Nanobody edits against a Thermoanaerobaculum ASPIC/UnbV domain protein

The target was an ASPIC/UnbV domain-containing protein from Thermoanaerobaculum, possibly a single domain of it. The binder was a 126-residue nanobody.

Target sequence: MKGYREVKVTLTGKRITCDPDPAVLYYKAGPDCVRFTFPGIPKNVDSVVIRWKDGQRPLFAGMGSAPSSVGSHLPDLITQGNCQVDGRYPYAVELYDAHGQLVAEVDPEVENQGDPP

Starting nanobody: QVQLVESGGGLVQAGDSLRLSCAASGRTSDIFLMAWFRQAPGKEREFVAAIIWSDGSTYYADSVRGRFTISKDNAKNTVNLRMNSLKSEDTAIYYCAATTAIIIMRNKFDKFYDYWGQGTQVTVSS

Co-folded model of the target and the binder:
């Protein structure tokens, strides 16, 4: 692991913002992983789903959680293992309430490359 | 595509133990989370337990915490559910489920699981 790029996930009304988007990774120089944080997510959000888009090779081999670094009721999510293949890796962030109803969704991206230009 | 096959169900008496197994085959490298759900007659399917494949973290429904244990065997691509101190209320069809979504946090809803087995019956007589 060569460090992580923080992606701050916030919700205003029905709009999710992922900052940065795209998240840029450098799998040779670092950072090569993402840490998702949820600083602006209201407490009616019970679940977060992060989905890799169809037809893409997995950018990461796994993911773990850690106690929130920003005081959120949602833990931080930290990716593990970078596939080390250049590309754009779109994903979805979906937020659900305690009844399983979709609150909001967004389709951000990771740009993966070896070194900075 | 992932295929899931459950085994180990049966008829037991209250207080007994039982071990369920779920074998995964196909594109199993894409699995992030595996879970057990159950459905009793006339009731909705409910979450029982889940395990994150990469780090082995486990999650349990309150009704089974302390009695059931979920575990995995990476070499065999299997997930097991050891059920101790079984009660008649545990009678149900038990389903193995898997998802390729990156993370499901605090969510025990079946809609987040993409792959399902056919189920195995567990009957606990008093």
């Amino acid at each position: 692991m060569k460090g992580y790029r923080e992606v701050k996930v916030t919700l205003t009304g029905k709009r999710i913002t992922c900052d940065p988007d795209p998240a840029v990774l450098y799998y040779k120089a670092g950072p090569d992983c993402v840490r998702f944080t949820f600083p602006g997510i209201p407490k009616n959000v019970d679940s977060v789903v992060i989905r890799w888009k169809d037809g893409q090779r997995p950018l990461f081999a796994g993911m773990g959680s850690a106690p929130s670094s920003v005081g959120s009721h949602l833990p931080d999510l930290i990716t593990q293992g970078n596939c080390q293949v250049d590309g754009r890796y779109p994903y979805a962030v979906e937020l659900y309430d305690a009844h399983g109803q979709l609150v909001a969704e967004v389709d951000p991206e990771v740009e993966n490359q070896g070194d900075p230009p | 595509q992932v295929q899931l096959v459950e085994s180990g169900g049966g008829l037991v008496q209250a207080g007994d133990s039982l071990r369920l197994s779920c074998a995964a085959s196909g594109r199993t490298s894409d699995i992030f989370l595996m879970a057990w759900f159950r459905q009793a007659p006339g009731k909705e399917r409910e979450f029982v337990a889940a395990i994150i494949w990469s780090d082995g973290s486990t999650y349990y429904a309150d009704s089974v915490r302390g009695r059931f244990t979920i575990s995995k065997d990476n070499a065999k691509n299997t997930v097991n559910l050891r059920m101790n101190s079984l009660k008649s209320e545990d009678t149900a069809i038990y389903y193995c489920a898997a998802t390729t979504a990156i993370i499901i946090m605090r969510n025990k809803f079946d809609k987040f699981y993409d792959y399902w087995g056919q189920g195995t019956q567990v009957t606990v007589s008093s």

The site comprised target strand residues Asp46 to Arg51 and Tyr96, with surrounding loops that included Met63, Leu74, Pro75, Leu77 and Asp97 to Gly100. Numbering runs sequentially along each chain, not by an antibody scheme. All structures and effects on binding reported here were computed, not measured. Edits always refer to nanobody residues.

The Phe109Pro mutant was built from the starting design and was predicted to be a far weaker binder. Phe109, in CDR3, had rested against target His99 and Gly100. With proline, no reliable pose emerged, perhaps because it removes the flat ring and constrains the backbone.

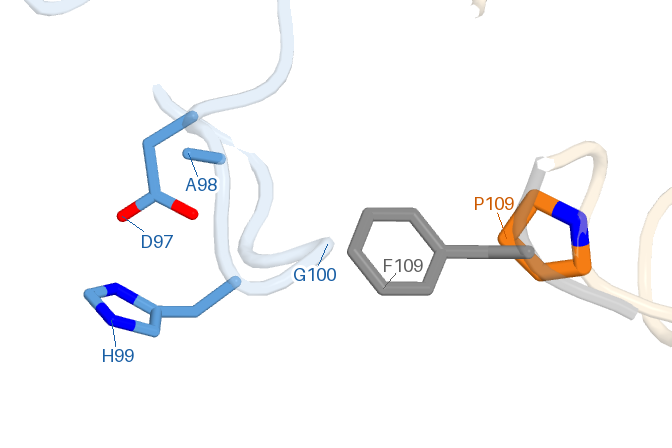
Phe109Pro near target Asp97 to Gly100, with the old side chain gray, the new one orange and target residues blue. The close-ups each come from a single predicted structure, whose polar contacts are dashed; the text goes by what most predictions agree on, which may be fewer bonds.

The computed interface for Arg106Leu, Phe109His and Lys111Tyr together was likely worse than the starting one. In CDR3, Arg106 had grazed target Asp46 and Ser47, Phe109 had lain against His99 and Gly100, and Lys111 had hydrogen-bonded to the Gly100 backbone. The mutant could not be placed with confidence, and no single edit could be blamed.

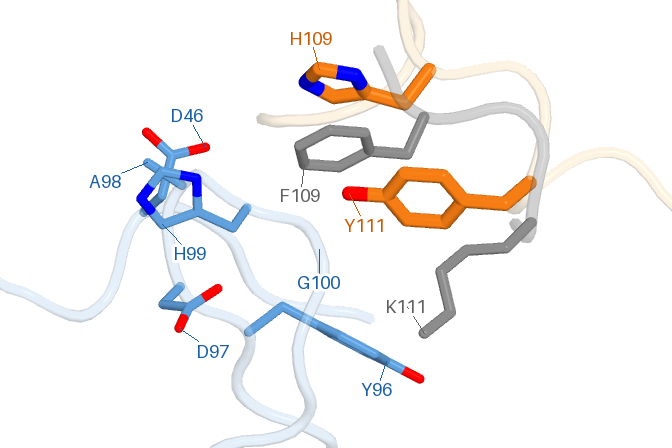
Lys111Tyr and Phe109His near target Asp46 and Tyr96 to Gly100.

For binding, the combination of Asp55Ser, Arg106Ser and Asp114Glu was predicted to be beneficial, and it became the running best. Ser106 made a backbone hydrogen bond to target Ser47, which arginine had only brushed. Glu114, also in CDR3, gave up aspartate's salt bridge to target Arg51, and CDR2 position 55 had no lasting contact either way. The new bond may have helped, though the edits were not separated.

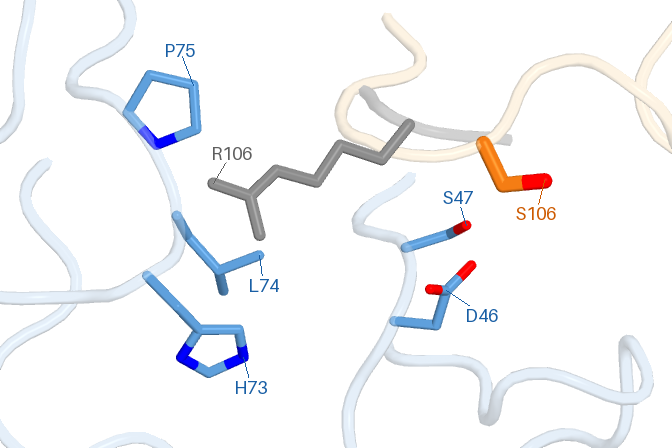
Arg106Ser beside target Asp46, Ser47 and His73 to Pro75.

Predicted affinity after Asp30Asn, Phe32Leu and Phe112Ile stood far below that of the running best, with no dependable pose. The two CDR1 residues had only skimmed target Pro58 and Met63, whereas Phe112 in CDR3 had covered Ser47, Val49 and Tyr96. Losing that ring was a plausible but unproven cause.

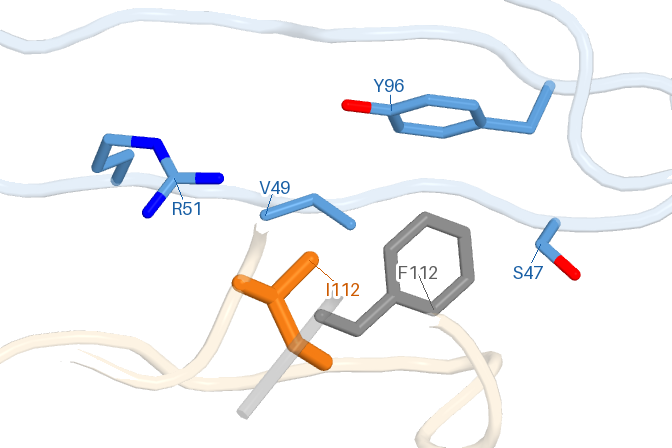
Phe112Ile with target Ser47, Val49, Arg51 and Tyr96.

Relative to the running best, Ser106His weakened the modelled association. Histidine leaned on target Asp46 and hydrogen-bonded to it, and nanobody Ile103 gained contact with Val49, but the backbone bond to Ser47 disappeared. A small residue may let the main chain sit better along this strand.

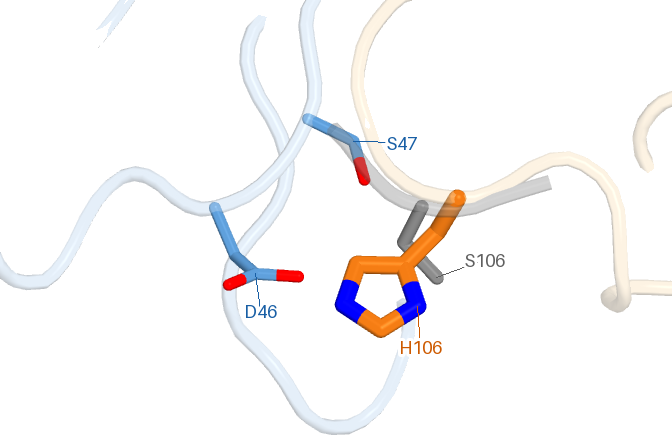
Ser106His next to target Asp46 and Ser47.

With Ala101Val, predicted binding went down. Both side chains at this CDR3 position touched target Arg51. Nanobody Ser106 gained a hydrogen bond to Ser47, but Ile104 lost its packing against target Val48, and Arg27 its bond to the Gln56 backbone. The branched valine may have nudged the loop out of place.

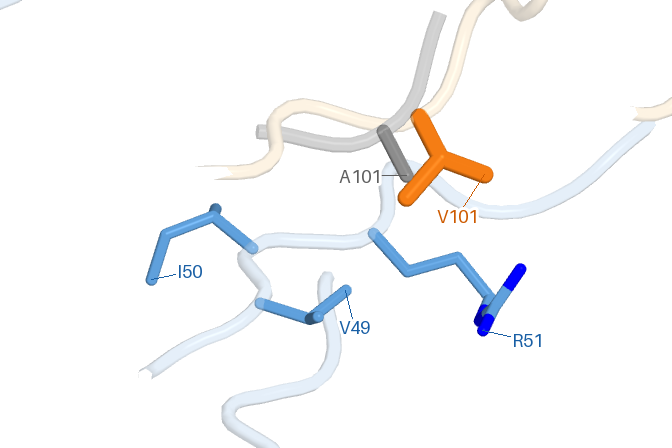
Ala101Val against target Val49, Ile50 and Arg51.

The mutant combining Ala101Gly, Ile103Thr and Glu114Ile was computed to be a much weaker binder than the running best. Ala101 had sat against target Arg51, while Ile103 had lightly touched Val48 and Val49, and Glu114 had grazed Arg51. No trustworthy pose remained, and these modest contacts did not explain so large a loss.

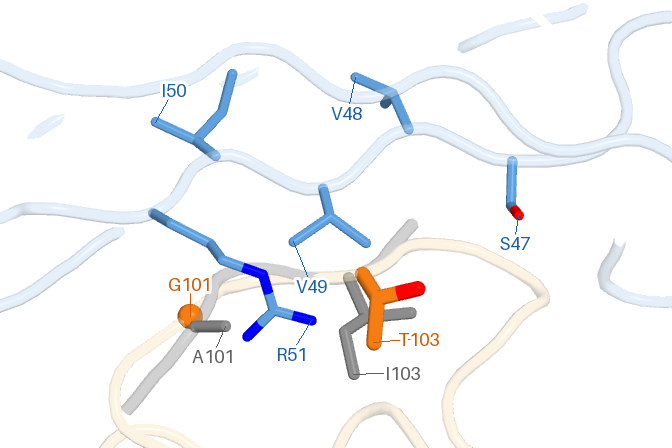
Ala101Gly and Ile103Thr along target Ser47 to Arg51.

The computed interface for Lys111Phe was likely worse than that of the running best. Lysine had both lain along target Tyr96 and hydrogen-bonded to the Gly100 backbone. Phenylalanine touched both residues, but its ring cannot donate that bond, which probably mattered. Nanobody Arg27 also lost its bond to target Gln56.

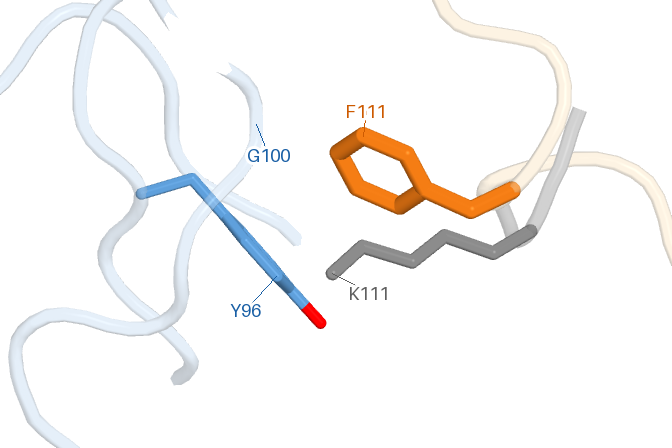
Lys111Phe with target Tyr96 and Gly100.

As far as predicted binding went, Met105Gly was highly beneficial, and it was carried forward. Methionine in CDR3 had pressed against target Asp46 and Leu74, while glycine only skimmed Asp46 and Ser47. Nanobody Arg27 lost its bond to target Gln56 here too, so added contacts did not explain the gain. Removing the side chain may have relieved crowding or freed the backbone to follow the strand.

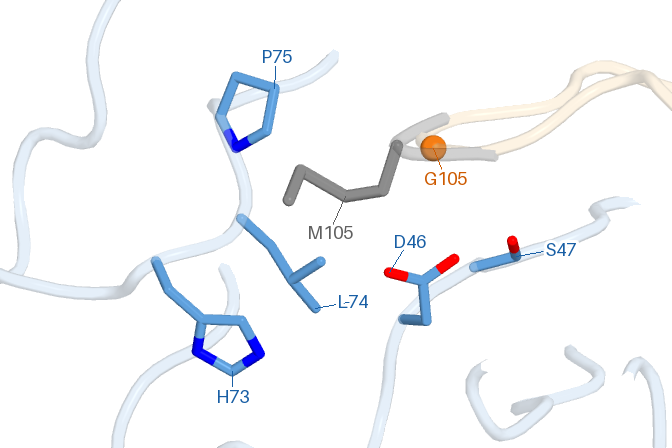
Met105Gly near target Asp46, Ser47 and His73 to Pro75.

Expected affinity after Asp30Phe, Ile104Asn and Phe112Leu fell well below that of the running best. Ile104 in CDR3 had nestled among target Phe38, Val48, Pro75 and Leu77. Asparagine kept the backbone bond to Val48 and added one to Pro75, but lost the packing against Phe38 and Val48. Leu112 retained only Tyr96 of the ring's three partners, position 30 switched from Pro58 to Arg57, and nanobody Lys111 lost its backbone bond to Arg51. Either a polar group in a greasy pocket or the missing ring could have been responsible.

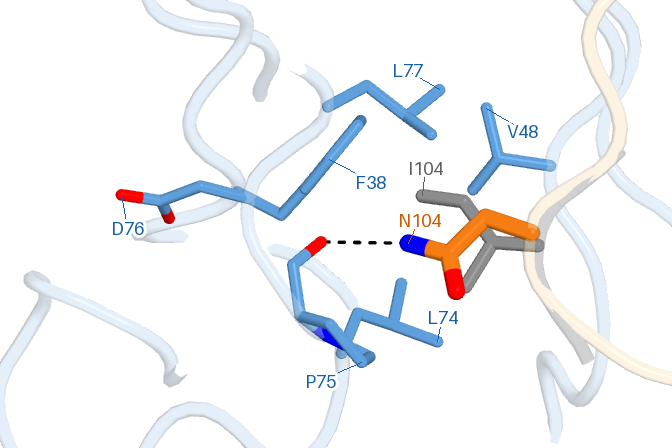
Ile104Asn among target Phe38, Val48 and Leu74 to Leu77.

Together, Phe32Gln, Ile102Val and Ser106Arg greatly weakened the predicted association. Val102 in CDR3 preserved isoleucine's backbone bond to target Ile50 and its contacts with Met63 and Leu77. Gln32 brushed Ala61 to Met63, much as phenylalanine had brushed Met63. Arg106 kept the Ser47 bond and added a salt bridge to Asp46. The contacts offered no clear reason for the drop.

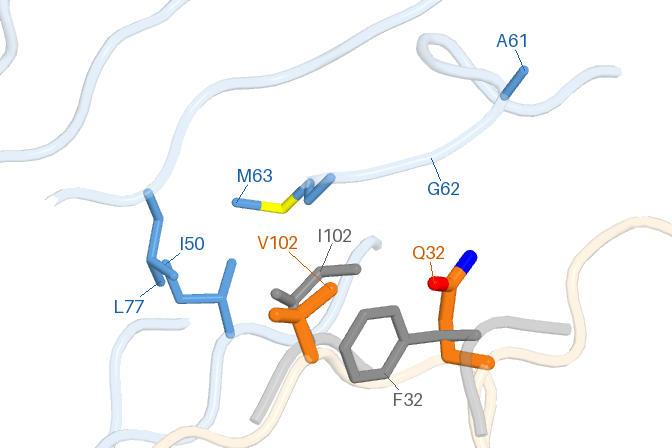
Ile102Val and Phe32Gln with target Ile50, Ala61 to Met63 and Leu77.

With Phe112Asp, modelled binding went down sharply. Aspartate formed a salt bridge with target Arg51 but abandoned Ser47, Val49 and Tyr96. Nanobody Ser106 lost its bond to Ser47, and Lys111 its bonds to Arg51 and Gly100. This single edit suggested that the ring steadies the surrounding loop, consistent with the mutants carrying isoleucine or leucine here.

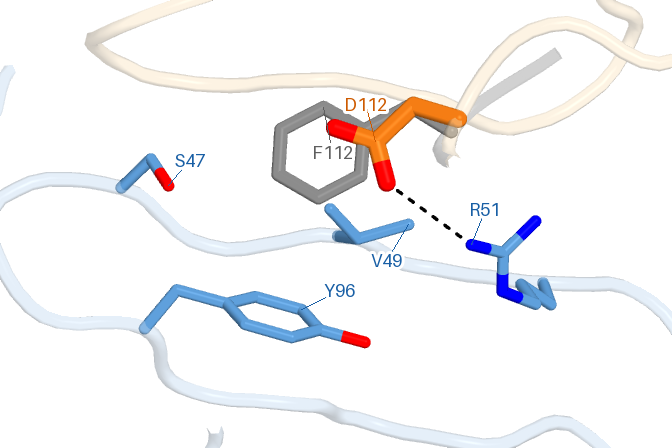
Phe112Asp facing target Ser47, Val49, Arg51 and Tyr96.

The Asp110Val mutant was predicted to bind about as well as the running best and was not kept. Neither residue at this CDR3 position held a steady contact with the target, which probably explains why the charge could be removed.

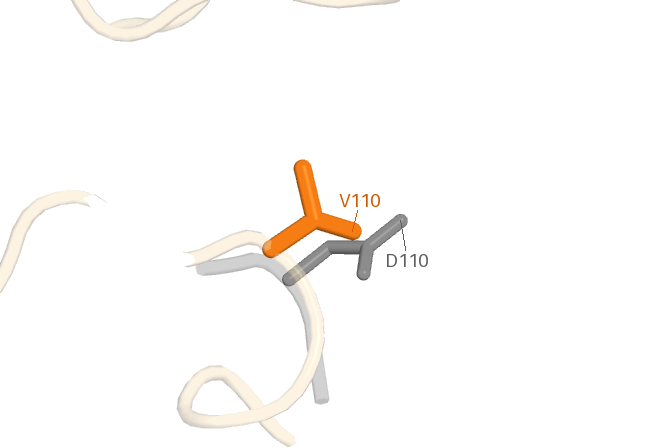
Asp110Val, with no target residue close enough to be drawn.

The computed interface for Phe109His alone was likely better than that of the running best, and the edit was kept. Histidine stayed against target His99 and Gly100 and added a hydrogen bond to the Ala98 backbone. Nanobody Ile104 also reached target Ile50, and Ser106 gained a backbone bond with Asp46. A flat ring with a polar nitrogen seemed to suit this loop. The earlier loss with this edit may have come from its companion edits or the different background.

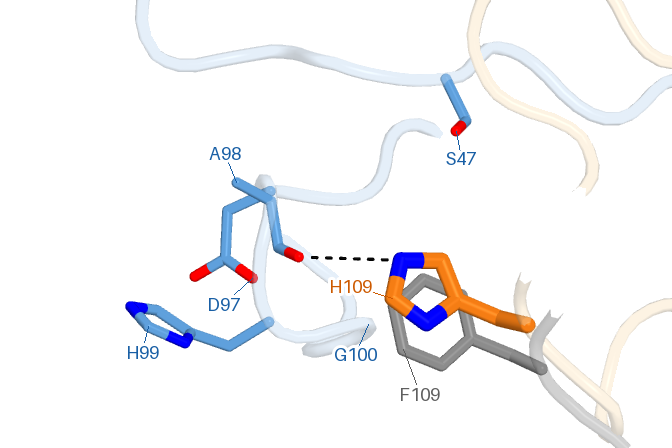
Phe109His with target Ser47 and Asp97 to Gly100.

For predicted binding, Ile104Gly was roughly neutral, and isoleucine stayed. Glycine gave up all packing against target Phe38, Val48, Ile50, Pro75 and Leu77 but kept the backbone bond to Val48. Nanobody Thr100 gained a backbone bond to target Arg57. The main chain may matter more here than filling the pocket, or the new bond may have compensated.

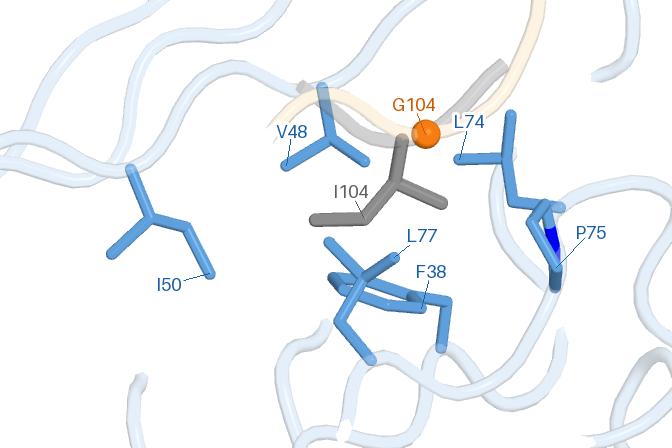
Ile104Gly among target Phe38, Val48, Ile50, Leu74, Pro75 and Leu77.

Predicted affinity after Ile103Leu, Gly105Leu and Ser106Asn stood far below that of the running best. Leu103 settled against target Val49 and Leu105 against Leu74 and Pro75, where their predecessors had made only glancing contacts. Asn106 hydrogen-bonded to Asp46 but lost serine's backbone bonds to Asp46 and Ser47. Nanobody Ile104 also lost contact with target Ile50, and His109 with His99. Bulk at 105 and 106 may have pried the loop off the strand, though no edit was isolated.

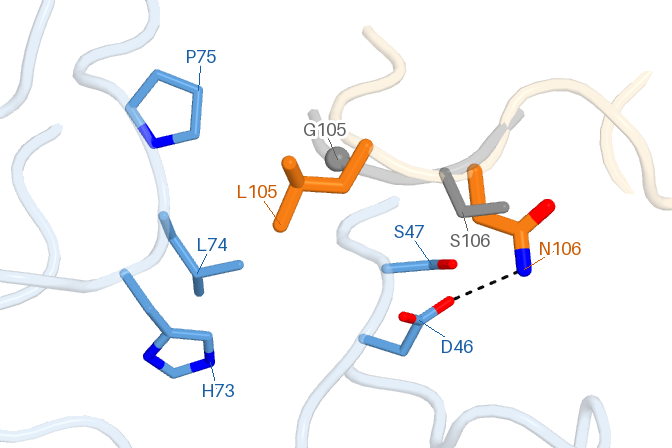
Gly105Leu and Ser106Asn beside target Asp46, Ser47 and His73 to Pro75.

The best design overall carried Asp55Ser, Met105Gly, Arg106Ser, Phe109His and Asp114Glu. It was predicted to bind far better than the start, with a confidently modelled interface.

Final nanobody: QVQLVESGGGLVQAGDSLRLSCAASGRTSDIFLMAWFRQAPGKEREFVAAIIWSSGSTYYADSVRGRFTISKDNAKNTVNLRMNSLKSEDTAIYYCAATTAIIIGSNKHDKFYEYWGQGTQVTVSS

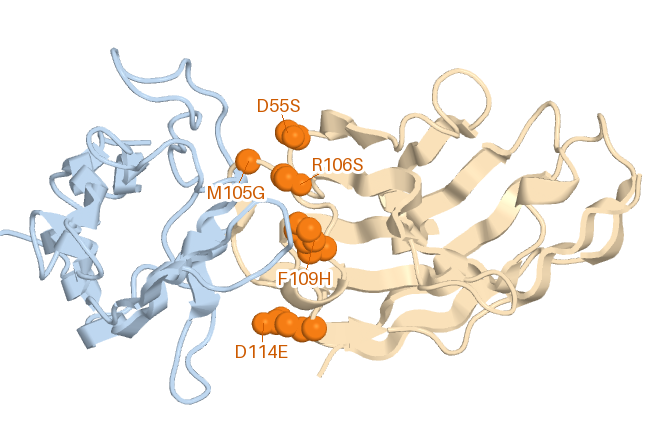
The final complex, with the target pale blue, the nanobody pale orange and side chains that differ from the start as orange spheres.

The predictions favored a CDR3 that runs along the target's Asp46 to Arg51 strand, held by backbone hydrogen bonds from nanobody positions 102, 104, 106 and 111. They favored small residues beside that strand: alanine at 101, glycine at 105 and serine at 106. Phe112 over target Val49 and Tyr96 appeared to be a key anchor, with Lys111 and His109 bonding to the target backbone at Gly100 and Ala98. The side chain at 104 could be removed, and position 110 tolerated valine. The predictions argued against bulk at 105 or 106, proline at 109, an aromatic ring at 111, and trading the ring at 112 for a salt bridge.